# Substitutions in a nanobody directed at the glycerol operon regulatory protein

Target, glycerol operon regulatory protein (possibly a single domain): MRSVDRAVSVLEILARLGEAGVTEIAVELGVHKSTAFRLLGVLENRGLVAQTKDRGKYHLGAGVLRLAGRRPCASTSRRRASRSAGSSPTSWVRR

Starting nanobody: QVQLQESGGGLVQPGGSLRLSCAASGSIADIFRMGWYRQPPGKQREWVATIFLGGRTEYADSVKGRFAISRDNAKNTVYLQMNDLKPEDTAVYYCNAPTPDGDSWGQGTQVTVSS

Computed backbone of the complex, before any changes:
């Protein structure tokens, strides 16, 4: 299932790099630009990636946050320290 | 290679309306997004609106509620309906679509909002 694996890899590449263009993603995946372009298009249409205002680079989209928000709270949850111990209890950092 | 041609620009009074069209040389049915940008006099090109293949739309804050982007796949055309136009909307308006080698742009259409 190369297409699914490549689509997931695009998300992982963008998580690592912060942002990347079609050419950079194609190089990272070892595919032609046309293949990277189609993967990005599918992911963008679903909101999982988004293009920056300069239209040159892609980053993870709001859809990733929506998917993550459906995940049960896991061991990676972080508590935020309180400035006042008795009146502001430590709380979870959500997402 | 998709080629884009804008039309519908002109001179209009403040508060007026215009509808811009972007005709594509080929099918837009599988183009995942298309957009409008504008370049005001003496300023950098700025994003205006985007429409995605499934119909989802996004707008710059400065045009929300006044502009509407739409697409007609049968006509291979994207539209920008501009209402309640203001002098700051004066710009050359460009249509945009992605390609594997970068974005394709039209030649632009001038919109001038002046009393």
């Amino acid at each position: 299932m190369r297409s699914v694996d490549r689509a997931v890899s695009v998300l992982e590449i963008l998580a690592r790099l912060g942002e990347a263009g079609v050419t950079e993603i194609a190089v990272e995946l070892g595919v032609h630009k046309s293949t990277a372009f189609r993967l990005l298009g599918v992911l963008e249409n679903r909101g999982l990636v988004a293009q920056t205002k300069d239209r040159g680079k892609y980053h993870l989209g709001a859809g990733v946050l929506r998917l993550a928000g459906r995940r049960p709270c896991a061991s990676t949850s972080r508590r935020r320290a309180s400035r006042s111990a008795g009146s502001s209890p430590t709380s979870w950092v959500r997402r | 290679q998709v080629q884009l041609q804008e039309s519908g620009g002109g001179l209009v009074q403040p508060g007026g309306s215009l509808r811009l069209s972007c005709a594509a040389s080929g099918s837009i049915a599988d183009i995942f997004r298309m957009g409008w940008y504008r370049q005001p006099p003496g300023k950098q090109r700025e994003w205006v609106a985007t429409i995605f293949l499934g119909g989802r739309t996004e707008y710059a804050d400065s045009v929300k509620g006044r502009f509407a982007i739409s697409r007609d796949n049968a006509k291979n055309t994207v539209y920008l309906q501009m209402n309640d136009l203001k002098p700051e909307d004066t710009a050359v308006y460009y249509c945009n679509a992605p390609t594997p080698d970068g974005d394709s742009w039209g030649q632009g259409t001038q919109v001038t909002v002046s009393s």

The starting nanobody lay against a helical face of the target bearing K33, S34, F37, G41, E44 and N45, and reached the nearby Q51 and R55. Most contacts came from its three binding loops, CDR1, CDR2 and CDR3. Residues are numbered sequentially along each chain, without an antibody numbering scheme. All structures and binding effects described here were computed, not measured.

## L53R/P100E/D103E

Binder L53 (CDR2) hydrogen-bonded through its backbone to target N45. In CDR3, P100 packed on target S34 and F37, while D103 grazed target Q51 and R55. All told, the L53R/P100E/D103E variant was predicted to bind more weakly than the start. It had no reliable pose. Glutamate may suit the aromatic F37 poorly, but its effect was not isolated.

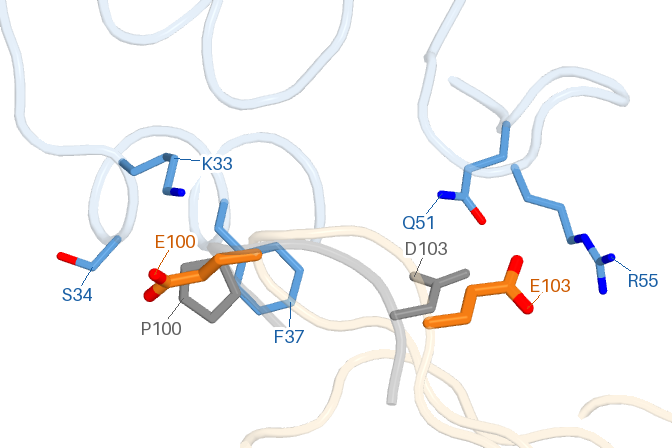
P100E and D103E are shown with target K33, S34, F37, Q51 and R55, with old side chains gray, new ones orange and target residues blue. In every panel, a dashed line is a polar contact in that particular model; only those that persist from model to model count as bonds in the text.

## R33D/D101S

Binder R33 (CDR1) packed on and formed a salt bridge with target E44, and hydrogen-bonded to target Q51. Binder D101 (CDR3) paired with target K33. In the presence of R33D/D101S, modelled binding appeared greatly diminished, and no dependable pose emerged. Both salt bridges probably disappeared, with aspartate left facing the like-charged E44.

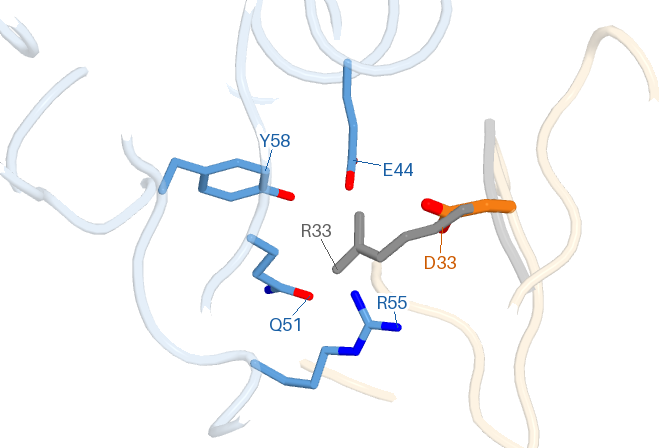
R33D is laid onto the earlier pose beside target E44, Q51 and R55.

## F32Y/R33Y

These substitutions altered CDR1 at F32, which packed on target G41 and V42, and at R33, the partner of target E44. Their computed effect on binding was strongly negative, and the nanobody's placement was uncertain. Tyrosine can donate a hydrogen bond but cannot replace arginine's charge, which may explain part of the loss.

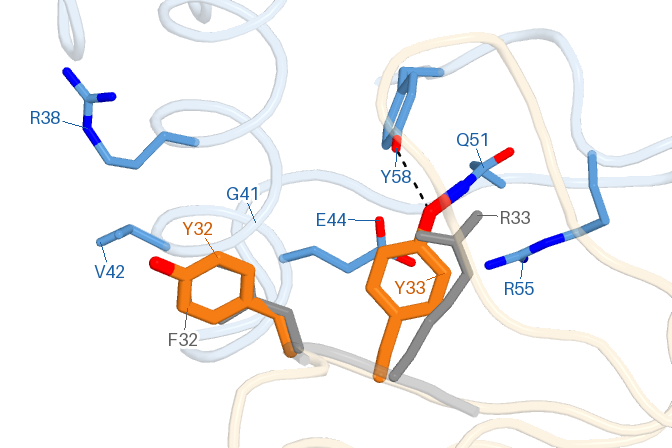
F32Y and R33Y appear with target G41, V42, E44 and Q51.

## F32Y/D101H

Here the change at binder F32, over target G41 and V42, accompanied replacement of D101, the partner of target K33. The variant was predicted to bind more weakly and lacked a trustworthy pose. Histidine cannot supply a negative charge for the lysine, although the tyrosine's added hydroxyl could also have contributed.

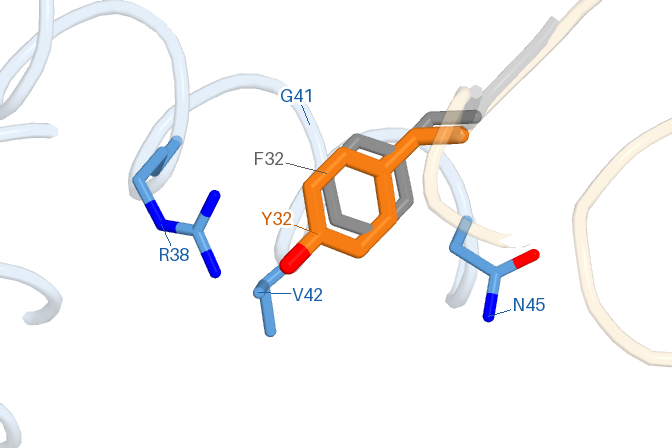
F32Y is shown near target R38, G41, V42 and N45.

## R33Y/L53E/D101L

Binder R33 and D101 formed salt bridges with target E44 and K33, respectively, and the L53 backbone bonded to target N45. With R33Y/L53E/D101L, modelled binding appeared much diminished, and no pose was well supported. Neutralizing both charged partners while adding an acid near target E44 probably spoiled the charge match.

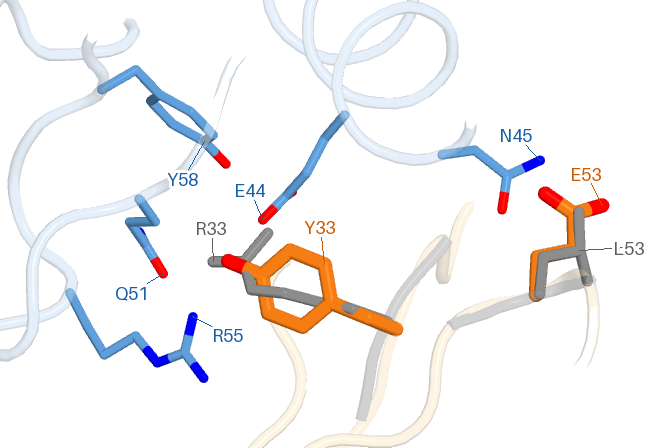
R33Y and L53E are overlaid on the earlier pose with target E44, N45 and Q51.

## P100G

Binder P100 rested on target S34 and F37. The predicted effect of P100G was strongly negative, leaving the pose unresolved. Glycine removes both the packing surface and the backbone restraint of proline, and CDR3 may have depended on either.

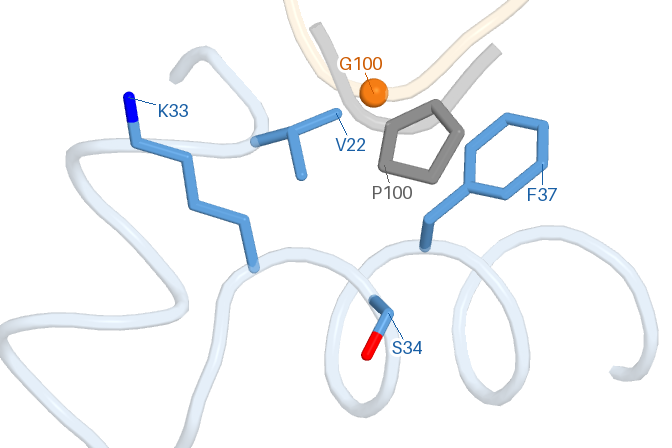
P100G is shown with target K33, S34 and F37.

## F32W/T99D/P100M

Binder F32 lay on target G41 and V42. In CDR3, T99 only brushed target F37, and P100 packed on target S34 and F37. Overall, the F32W/T99D/P100M variant was predicted to bind more strongly, and it became the best design so far.

W32 spread across target F37, G41, E44 and N45 and hydrogen-bonded to E44. M100 packed on target K33 as well as S34 and F37, while D99 remained peripheral. Framework Y37 lost its contacts with target R55. Glycine leaves room on a helix for a broad ring, and methionine can follow a lysine's aliphatic stem, so wider packing plausibly explained the gain, though no substitution was tested alone.

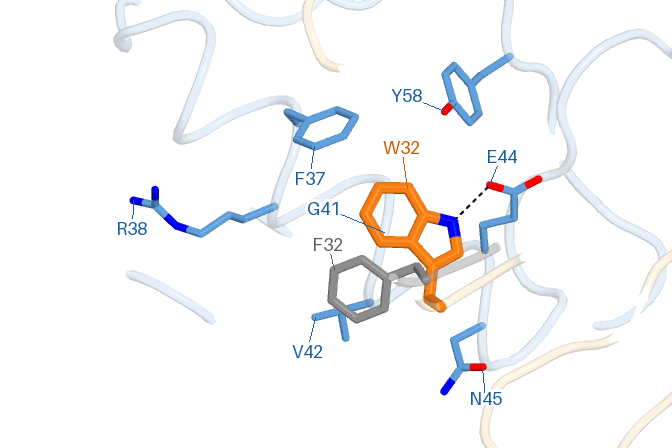
F32W is shown against target F37, G41, E44 and N45.

## F52R

Binder F52 (CDR2) packed on target E44. In the presence of F52R, modelled binding appeared diminished relative to the F32W/T99D/P100M design. R52 formed a salt bridge with E44, but binder R33 stopped packing on that residue, and binder L53 and R56 lost hydrogen bonds to target N45. A second arginine at this glutamate apparently disturbed more than it added.

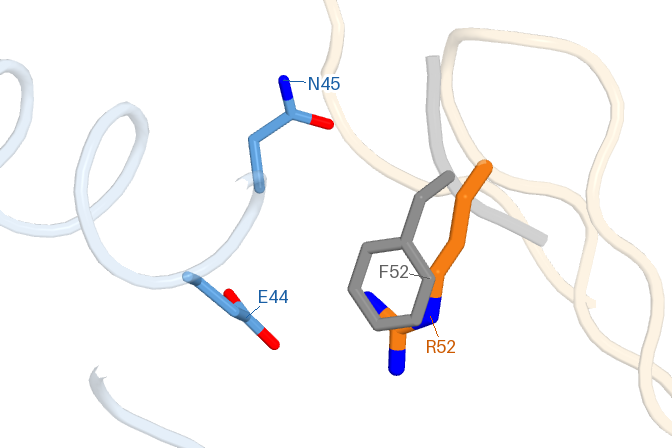
F52R is shown beside target E44 and N45.

## R33N/F52L/G102A

Binder R33 and F52 both contacted target E44, with R33 also bonding to target Q51, while G102 (CDR3) skimmed target R55. The computed effect of R33N/F52L/G102A was strongly negative, with no reliable pose. A shorter, neutral residue at 33 and a smaller one at 52 probably left E44 poorly partnered.

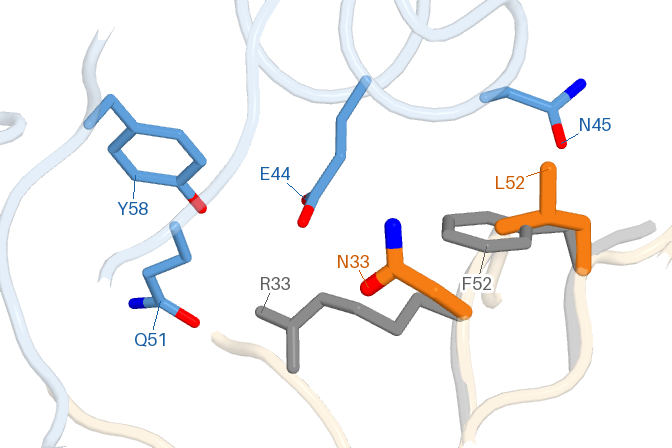
R33N and F52L are laid onto the earlier pose near target E44, N45 and Q51.

## G54I/D99Y/M100R

Binder G54 (CDR2) had no steady contact, D99 grazed target F37, and M100 packed on target K33, S34 and F37. All told, the variant was predicted to bind more weakly and could not be placed with confidence. Arginine may have been repelled by target K33, although the added bulk at 54 and 99 could also have mattered.

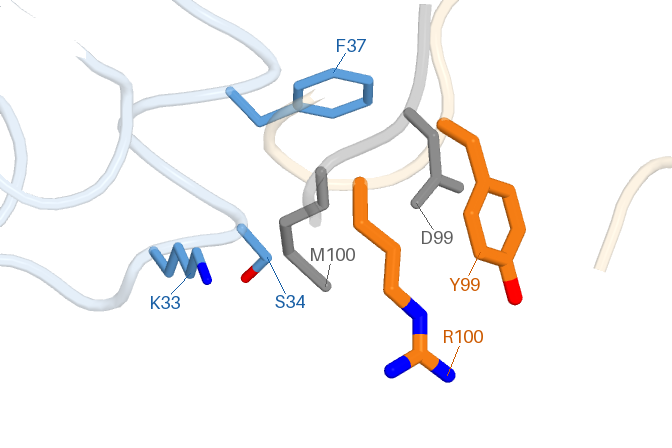
D99Y and M100R are overlaid on the earlier pose with target K33, S34 and F37.

## R56N/M100D

Binder R56 (CDR2) hydrogen-bonded to the backbone of target E44 and N45, and M100 covered target K33, S34 and F37. With R56N/M100D, modelled binding appeared greatly diminished, and the pose was uncertain. Asparagine may be too short to reach that backbone, and aspartate, though opposite in charge to K33, offers little nonpolar surface for F37.

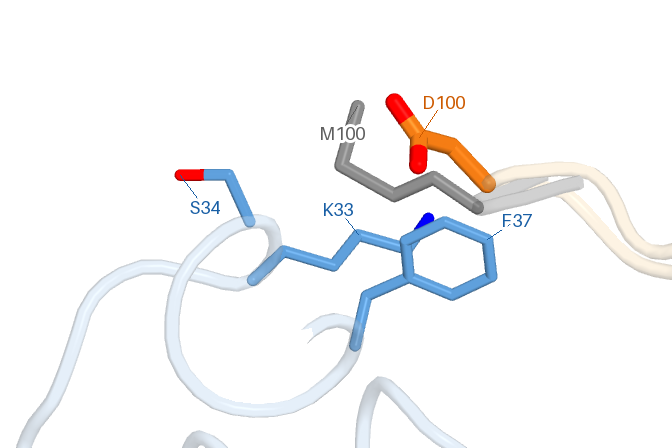
M100D is laid onto the earlier pose beside target K33, S34 and F37.

## W32N/M100P

Binder W32 spanned the target helix from F37 to N45, and M100 packed on target K33, S34 and F37. The predicted effect of W32N/M100P was strongly negative, and no dependable pose was found. Since the start had accommodated proline at 100, loss of the large ring at 32 was the likelier main cause.

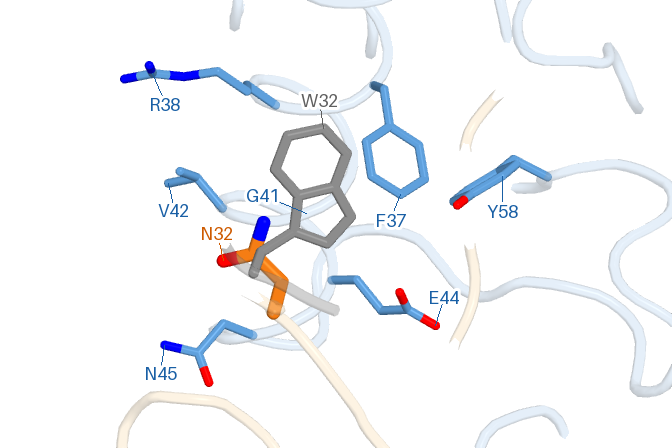
W32N appears with target F37, G41, E44 and N45.

## R33K/D103F

Binder R33 engaged target E44 and Q51, whereas D103 made only glancing contact with target Q51 and R55. The R33K/D103F variant was predicted to bind far more strongly and became the best design so far.

Binder K33 kept the salt bridge to E44 and the hydrogen bond to Q51, and packed on both. F103 packed on target Q51 and G56, and the binder G102 backbone gained a hydrogen bond to Q51, while binder L53 lost its bond to target N45. Preserving the charge while seating a ring on the target's strands probably helped, but the two contributions were not separated.

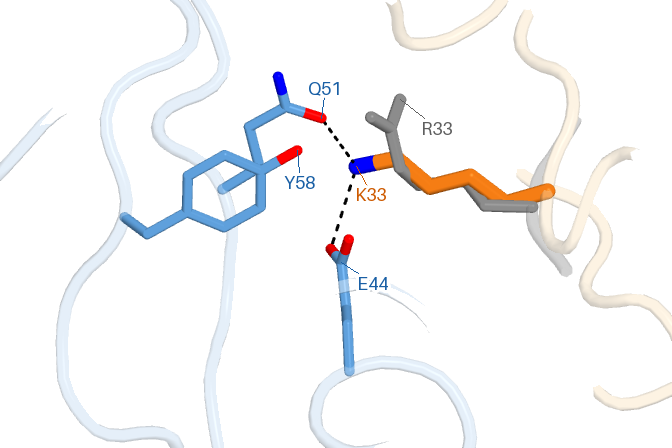
R33K is shown with target E44, Q51 and Y58.

## F52H/G102S/F103Y

Binder F52 packed on target E44, the G102 backbone bonded to target Q51, and F103 lay on target Q51 and G56. In the presence of F52H/G102S/F103Y, modelled binding appeared greatly diminished against the design carrying R33K/D103F. No pose was well supported. Each substitution added polarity at a contact site, which may have weakened packing.

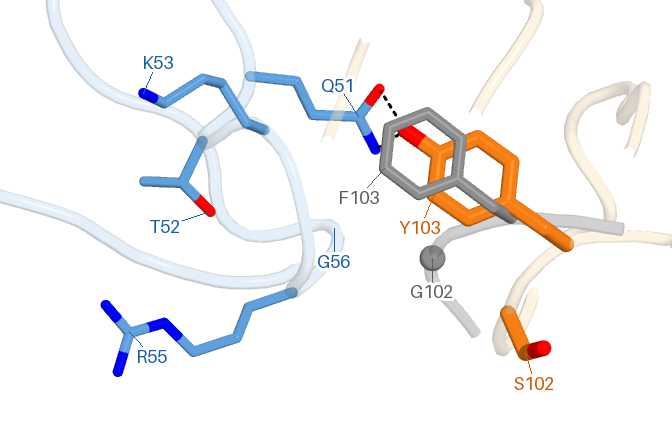
G102S and F103Y are shown near target Q51, T52 and G56.

## L53F

By this stage, binder L53 only brushed target N45. The computed effect of L53F was positive, and it was carried forward in the best design so far. F53 itself made little more contact than leucine had. Elsewhere, binder D30 (CDR1) gained packing on target F37 and R38 and a salt bridge with R38, while binder K33 stopped packing on target Q51. The ring may have acted indirectly by repositioning the loops, as its own contacts did not explain the gain.

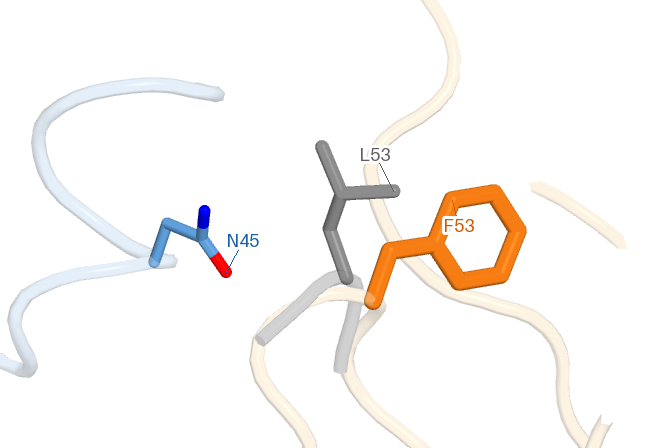
L53F is shown beside target N45.

## K33P/G54N

Binder K33 bonded to target E44 and Q51, and G54 grazed target N45. Overall, the K33P/G54N variant was predicted to bind far more weakly than the design carrying L53F, and its pose was unresolved. Proline supplies neither charge nor a hydrogen-bond donor and may also have distorted CDR1.

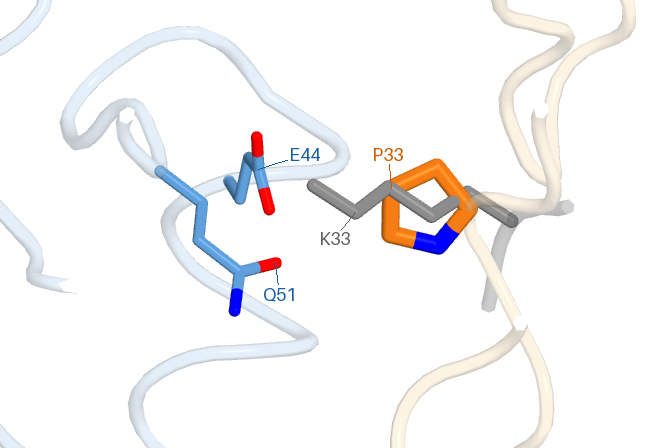
K33P is overlaid on the earlier pose with target E44 and Q51.

## G54N/E58Q

Binder G54 lay at the edge of target N45, and E58 (CDR2) formed a salt bridge with target K53. With G54N/E58Q, modelled binding appeared essentially unaffected, and the substitutions were not retained. N54 hydrogen-bonded to the N45 backbone, Q58 hydrogen-bonded to K53, and binder W32 gained packing on N45. These contacts may have offset the lost salt bridge. The tolerance of N54 here suggested that proline caused most of the preceding loss.

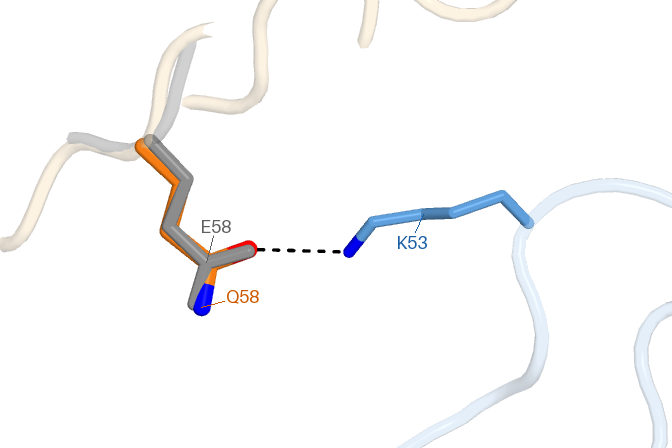
E58Q is shown with target K53.

## G102S/F103Y

Binder G102 bonded to target Q51 through its backbone, and F103 packed on target Q51 and G56. The predicted effect of G102S/F103Y was negative, so the pair was not kept. Those contacts survived, Y103 added a hydrogen bond to the backbone of target T52, and binder K33 regained packing on Q51. However, binder M100 lost its packing on target K33 and S34, and binder D101 lost its salt bridge to target K33. CDR3 apparently shifted, giving up more on the helix than it gained on the strands.

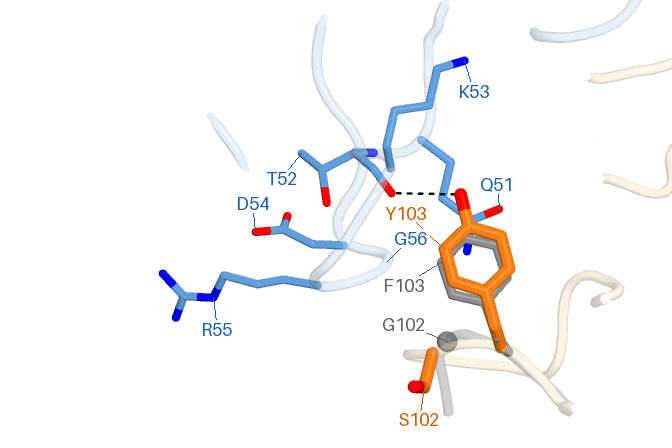
G102S and F103Y appear with target Q51, T52, R55 and G56.

## The final design and the target's preferences

The best design overall carried F32W/R33K/L53F/T99D/P100M/D103F. It had a confidently modelled interface and was predicted to bind far more strongly than the start.

Final nanobody: QVQLQESGGGLVQPGGSLRLSCAASGSIADIWKMGWYRQPPGKQREWVATIFFGGRTEYADSVKGRFAISRDNAKNTVYLQMNDLKPEDTAVYYCNAPDMDGFSWGQGTQVTVSS

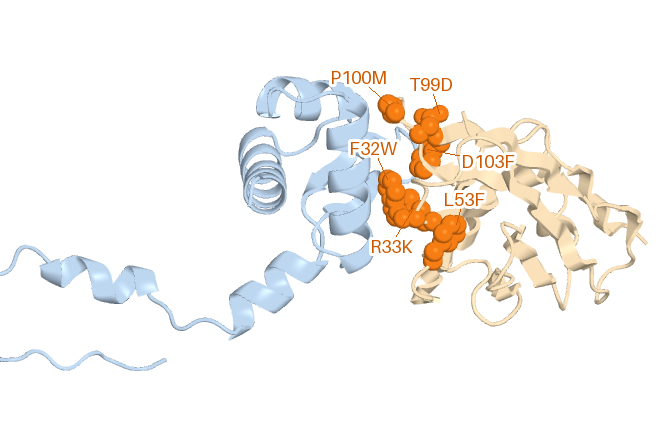
The whole final complex is shown with the target pale blue, the binder pale orange and side chains that differ from the start as orange spheres.

The predictions favored broad packing on the target's helical face: tryptophan at binder 32 over target F37, G41, E44 and Y58, and proline at 98 with methionine at 100 around target F37. They also favored phenylalanine at binder 52 against target E44, at 103 against target Q51 and G56, and, probably indirectly, at 53. Evidence for positions 32 and 103 came only from combined substitutions.

Matched charges surrounded this packing. The predictions favored a positive residue at binder 33 for target E44 and an acid at 101 for target K33. Binder D30 and E58 paired with target R38 and K53, though the latter charge seemed replaceable alongside G54N. Binder R56 reached the backbone of target E44, and the G102 backbone bonded to target Q51.

The predictions disfavored variants that removed the charge at binder 33 or 101, put glycine or a charged residue at 100, or replaced F52. An added salt bridge or hydrogen bond did not improve predicted binding when it came at the expense of neighboring contacts.